Substitutions in a minibinder against an McjB C-terminal domain protein

The target was a microcin J25-processing protein McjB C-terminal domain-containing protein from Actinomycetes, possibly a single domain of it. Its binding site combined strands, neighboring helices and a loop bearing a phenylalanine.

Target sequence: MTSPCAIPPRTSVGRARVLPGIAAGIAAVLAKLPPKYLCATMEFVRGAARPAPAVVVADAREAVLAASLRCAVDGCLRLSIATALLCRFRGVWPTWRVGVRSTPFSAHAWVEADGRAIGESFPDGYYHPILTVAPRGFA

Starting minibinder, 84 residues: MKAFEEFKENFSPEERWQIFKDFEEFLKENGAEKELEELRKEMKEKGIPDPPEELFQYMDDEGLEDFAEDIVNMMIYYAFHLPQ

Binder helix 1 lay along target residues P129 to T132, helix 2 met the target loop around F105, and helix 5 reached from target P35 across to L77, V98 and H108. All structures and binding effects were computed, not measured. Each candidate was built on the current lead, initially the starting design, and compared with it.

Candidate 1 carried M1->E + A79->I. Binder M1 had rested against target K36, and binder A79 against target F105. In silico, the pair lowered predicted affinity sharply. No reliable pose emerged, so new contacts could not be assigned. Isoleucine may have been too bulky beside target F105, although the added charge at the binder's N terminus could also have contributed.

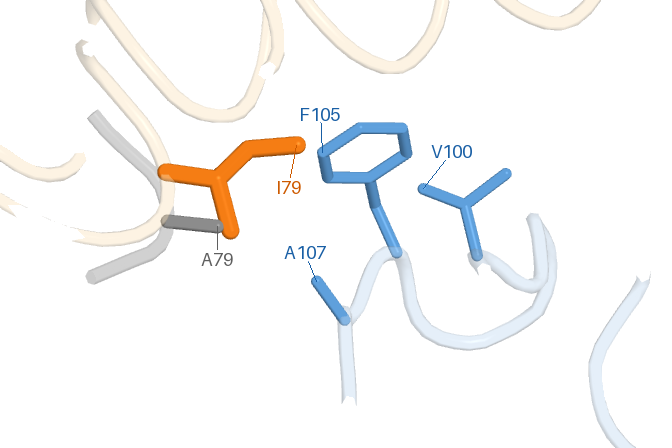
Binder A79->I near target V100, F105 and A107, with the old side chain gray, the new one orange and target residues blue. Here and below, any dashes link polar atoms that lie close in one sampled model; only those that persist from model to model count as bonds in the text.

Candidate 2 combined E6->M + A79->R + F80->V. Binder E6 had hydrogen-bonded to target L131 and T132, binder A79 had touched target F105, and binder F80 had sat among target C76, L77, V98, A107 and H108. Binding dropped steeply, per the model. The binder could not be placed with confidence. Shrinking a ring in a largely hydrophobic pocket while adding a long, charged neighbor was a plausible cause.

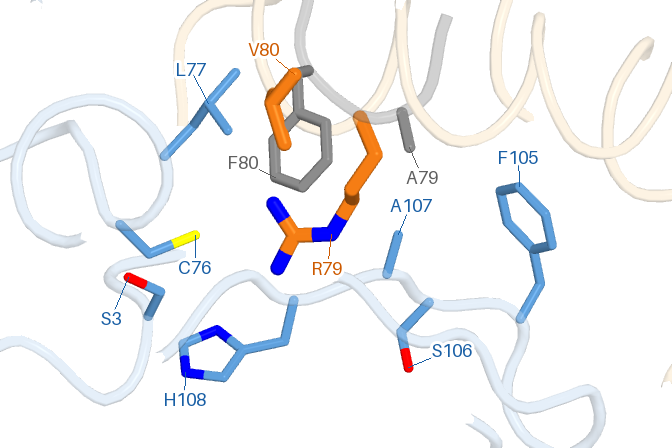
Binder F80->V + A79->R near target C76, L77, F105 and H108.

Candidate 3 introduced N10->V + F80->S. Binder N10 had hydrogen-bonded to the backbone of target P129, while binder F80 occupied its pocket. For this pair, predicted binding got much worse. Valine contacted target H128, serine reached only target L77, and hydrogen bonds to target T132 and K36 disappeared elsewhere. A small polar side chain probably left the pocket underfilled.

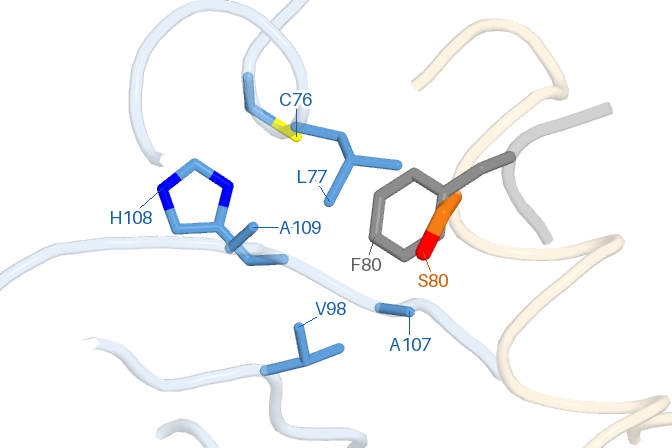
Binder F80->S near target L77, V98, A107 and H108.

Candidate 4 carried F7->H + D22->E + Y77->N. Binder F7 and Y77 had touched target I130 and P35, respectively, and binder D22 had hydrogen-bonded to target S102 and T103. In simulations, the variant was predicted to bind less favorably than the current lead. Histidine stayed on target I130, glutamate bonded to the target backbone at T103 and F105, and asparagine only grazed target P35. Poorer cover of nonpolar surface may have explained the decline.

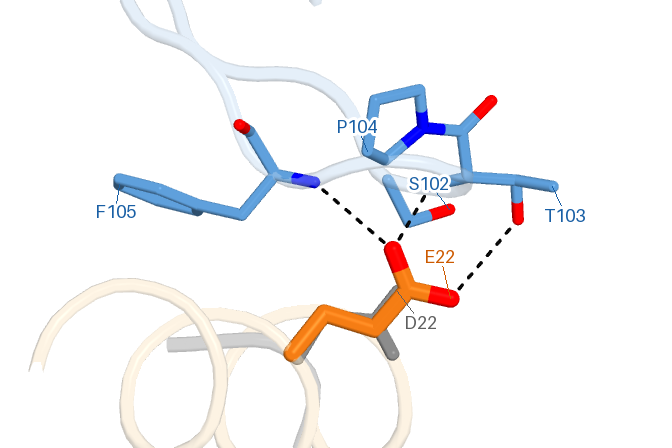
Binder D22->E beside target S102, T103, P104 and F105.

Candidate 5 combined F11->Y + I76->V + F80->H. Binder F11 had contacted target V100 and H128, binder I76 had met target P35, V98, I130 and L131, and binder F80 had filled the pocket. Computed affinity fell substantially. Tyrosine added a hydrogen bond to the target V100 backbone and valine kept isoleucine's partners, but histidine retained only target L77 and H108. The pocket appeared to suit a smaller, more polar ring poorly.

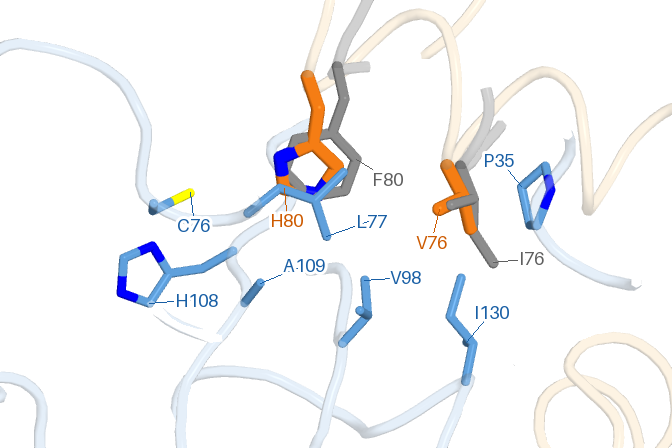
Binder F80->H + I76->V near target P35, L77, V98 and H108.

Candidate 6 introduced F11->W + F23->Y + I76->F. The original side chains had lain, respectively, on target V100 and H128, on F105, and between P35 and the strands. According to the model, binding dropped heavily. No dependable placement was found. All three substitutions added bulk, so crowding was possible, but no contacts were available to locate it.

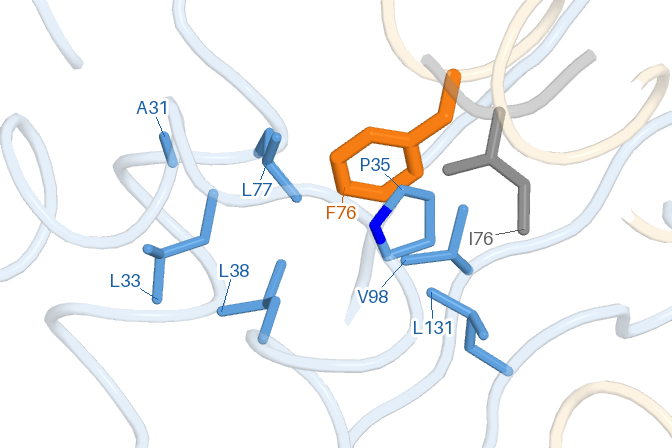
Binder I76->F near target P35, L77, V98 and L131.

Candidate 7 carried E6->R + F7->T + F80->L. Binder E6 and F7 had both met target I130, and binder F80 had occupied the pocket. With these substitutions, predicted binding got worse. Arginine came close to target R97, suggesting charge repulsion, and threonine scarcely reached target I130. Leucine kept target L77, A107 and H108 but lost C76 and V98, perhaps acting as a partial hydrophobic replacement for the ring.

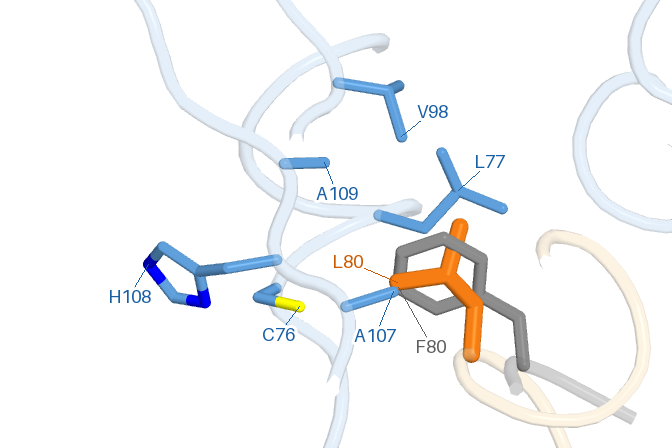
Binder F80->L near target C76, L77, V98 and H108.

Candidate 8 combined F11->Y + F26->L + I76->Q. Binder F11 had touched target V100 and H128, binder F26 target F105, and binder I76 the nonpolar patch around target P35 and I130. The variant was predicted to bind far less favorably than the current lead. Its pose changed, moving tyrosine to target K32 and P34 and leucine to target I130 and L131. Glutamine found no stable partner, suggesting that a hydrophobic anchor had been lost.

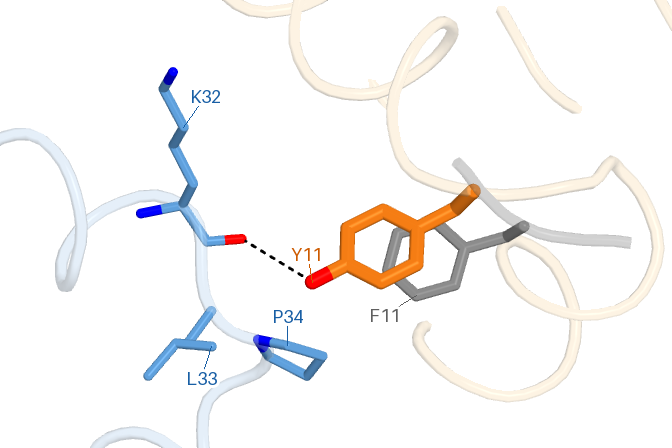
Binder F11->Y near target K32, L33 and P34, with the old binder laid onto the new pose.

Candidate 9 introduced N10->T + F26->M. Binder N10 had bonded to the target P129 backbone, and binder F26 had leaned on target F105. In silico, the pair raised predicted affinity, and this design became the current lead. Threonine preserved the hydrogen bond and added contact with target H128, while methionine stayed on target F105. Threonine's ability to both bond and pack may have helped, as may methionine's flexibility, but their effects were not separated.

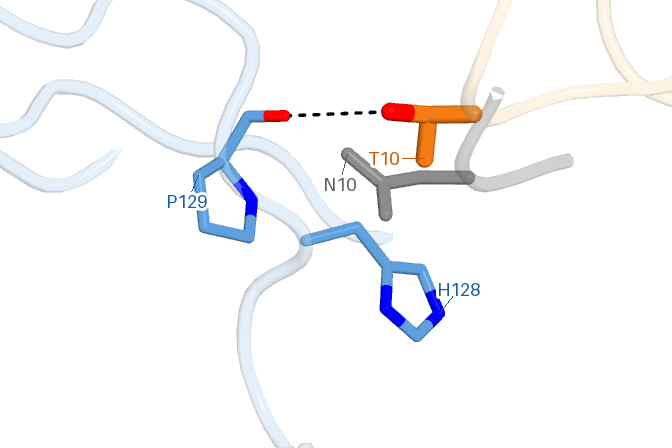
Binder N10->T beside target H128 and P129.

Candidate 10 carried E6->L + F7->I + I76->W. Binder E6 had hydrogen-bonded to target T132, binder F7 had touched target I130, and binder I76 had met target P35, I130 and L131. Binding fell markedly, per the model. Leucine touched only target I130, the new isoleucine had no lasting contact, and tryptophan extended to target L77 and V98. The large ring may have shifted the binder, compounding the loss of glutamate's hydrogen bonds.

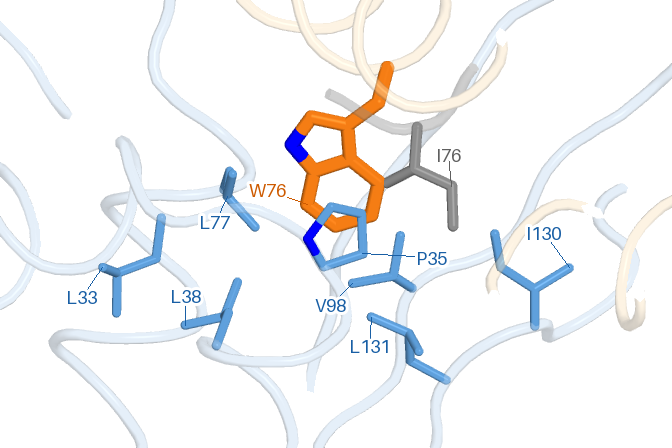
Binder I76->W among target P35, L77, V98 and L131.

Candidate 11 combined A3->W + Q18->N + D22->Y. Binder A3 had contacted target L131, and binder Q18 had brushed target S102 and T103, both hydrogen-bond partners of binder D22. Here, predicted binding stayed about where it was, and the substitutions were not kept. Tryptophan added target K36, asparagine made no persistent contact, and tyrosine lay on target P104 and F105. New packing may have offset the lost hydrogen bonds.

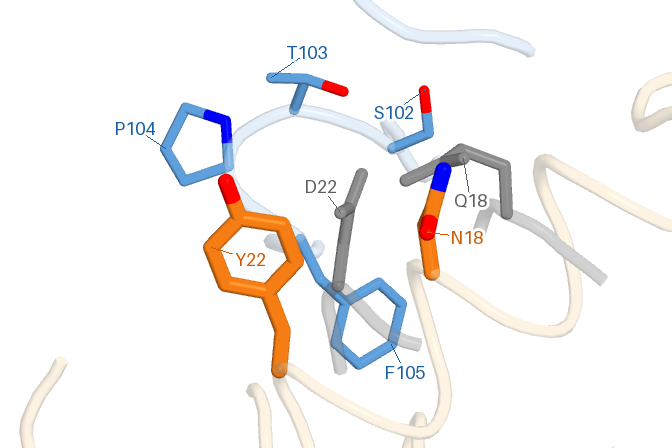
Binder D22->Y + Q18->N beside target S102, T103, P104 and F105.

Candidate 12 introduced A79->F + F80->I. Binder A79 had touched target F105, and binder F80 target L77, V98, A107, H108 and A109. In simulations, this variant was predicted to bind much less favorably than the current lead. The new phenylalanine met target F105 and S106, and isoleucine kept the pocket partners, so local contacts did not explain the loss. Binder helix 1 lost several interactions, possibly because the added bulk displaced it.

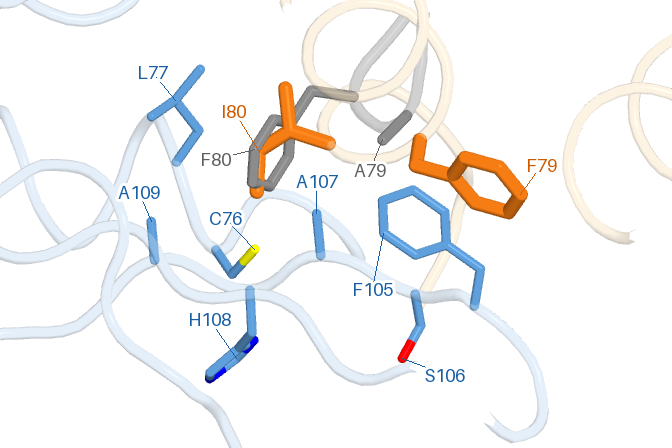
Binder F80->I + A79->F near target L77, F105, S106 and H108.

Candidate 13 carried M1->N + F23->W + N73->H. Binder M1 had skimmed the target helix from K36 to E43, and binder F23 had touched target F105. Binder N73 had met target P35 and K36, bonding to the latter's backbone. Computed affinity rose greatly, making this the current lead. Asparagine had no regular partner, tryptophan remained on target F105, and histidine kept the packing without the hydrogen bond. Binder A79 gained target A107, but the contacts did not readily explain so large an improvement.

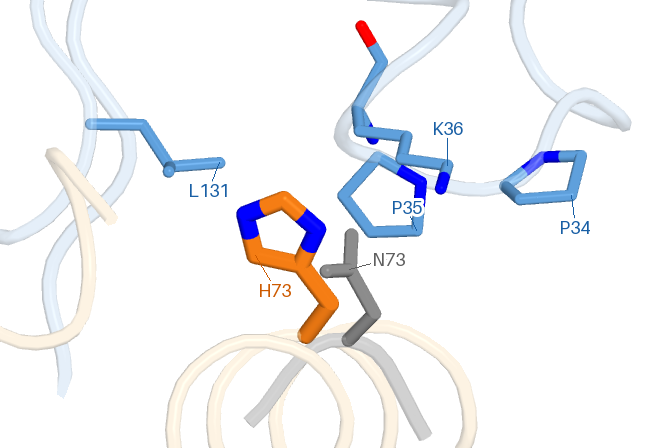
Binder N73->H near target P34, P35, K36 and L131.

Candidate 14 combined T10->V + H73->N. Binder T10 had rested on target H128, and binder H73 on target P35 and K36. Binding dropped, according to the model. Valine still touched target H128, asparagine restored the backbone hydrogen bond, and binder D70 formed a salt bridge with target K36. Loss of threonine's hydroxyl may have mattered, as may the lost links from binder F7 and D22 to target I130 and S102.

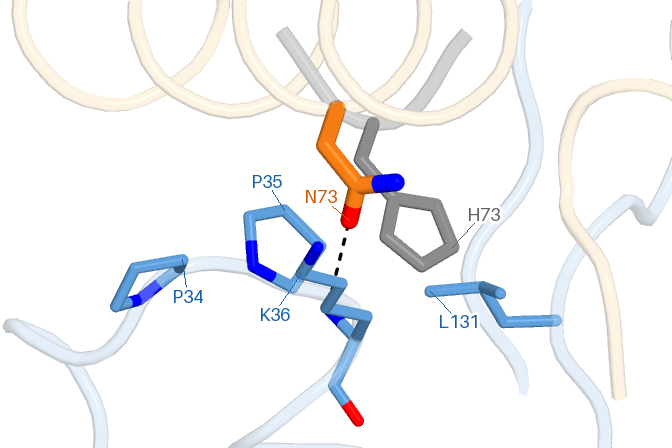
Binder H73->N near target P34, P35, K36 and L131.

Candidate 15 introduced N1->M + I19->M + H73->N. Binder N1 had lacked a stable partner, binder I19 had touched target F105, and binder H73 target P35 and K36. For this combination, predicted binding got far worse. Binder M1 grazed target K36, binder M19 spread across target V100, S102 and F105, and asparagine regained its hydrogen bond. Binder D22 exchanged hydrogen-bond partners along the target loop, but the contacts offered no clear cause.

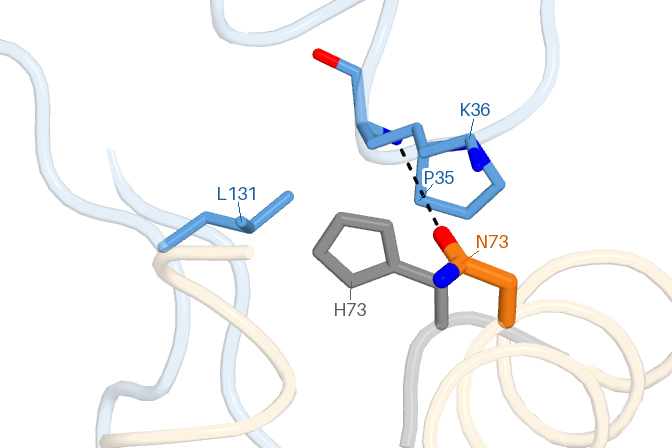
Binder H73->N beside target P35, K36 and L131.

Candidate 16 carried D22->N + A79->V + F80->Y. Binder D22 had bonded to target S102 and T103, binder A79 had touched target A107, and binder F80 had filled the pocket. The variant's computed binding was far less favorable than that of the current lead. Its pose remained uncertain. Tyrosine's hydroxyl and valine's branching may have crowded a closely fitting surface, though neutralizing the aspartate could also have contributed.

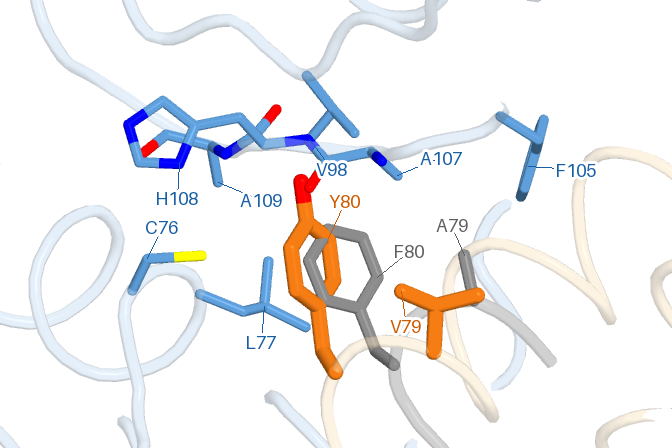
Binder F80->Y + A79->V near target L77, V98, F105 and A107.

Candidate 17 combined W23->F + E69->D + H73->N. Binder W23 had lain on target F105, binder E69 had made no consistent contact, and binder H73 had met target P35 and K36. In silico, predicted affinity rose, and the variant became the current lead. Phenylalanine stayed on target F105, aspartate lightly touched target K36, and asparagine bonded to that lysine's backbone. The same bond had returned in candidates 14 and 15, so it was not a sufficient explanation. New contacts from binder K2 to target L131, and from binder F11 and E15 to target S102, may have helped.

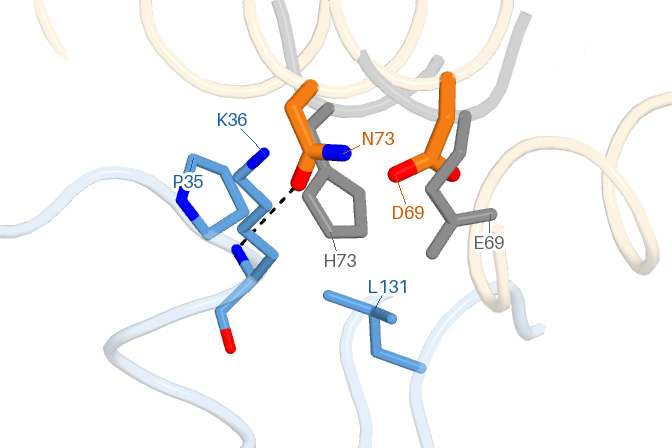
Binder H73->N + E69->D near target P35, K36 and L131.

Candidate 17 was the best design overall, with predicted binding far better than that of the start. Its net substitutions were M1->N + N10->T + F26->M + E69->D. It outranked candidate 9 while differing only at binder positions 1 and 69, so neither W23 nor H73 was needed for that advantage.

Final sequence: NKAFEEFKETFSPEERWQIFKDFEEMLKENGAEKELEELRKEMKEKGIPDPPEELFQYMDDEGLEDFADDIVNMMIYYAFHLPQ

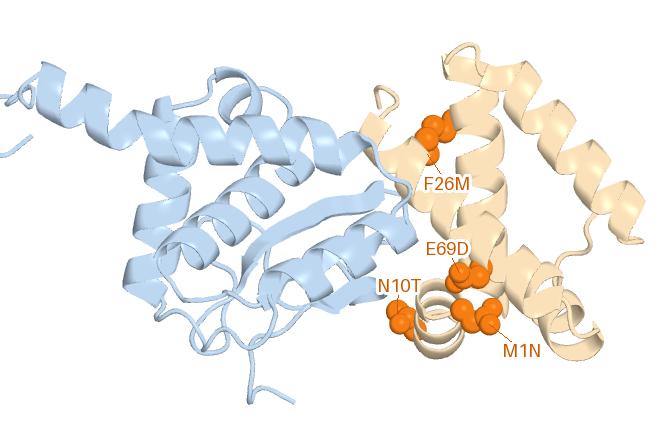
The final complex, with the target pale blue, the binder pale orange and side chains that differ from the start as orange spheres.

Taken together, the predictions favored a closely fitted hydrophobic face on binder helix 5: phenylalanine at position 80 for the pocket around target L77, V98 and H108, isoleucine at 76 between target P35 and I130, and alanine at 79 beside target F105 and A107. Every candidate that altered these positions fared worse, although none changed one alone. The predictions also favored surrounding target F105 with nonpolar side chains, supplied by binder I19, F23, M26 and M75, and retaining the rings of binder F11 and Y77 against target V100 and P35, respectively.

At the edges, the preferred binder had asparagine at position 1, threonine at 10 against target H128, backbone hydrogen bonds to the target from D22, N73 and H81, and salt bridges from K2 and D70 to target E43 and K36. The predictions argued against smaller or more polar residues at binder position 80, added bulk at 79, aromatic or polar residues at 76 and, more tentatively, a positive charge at 6 near target R97.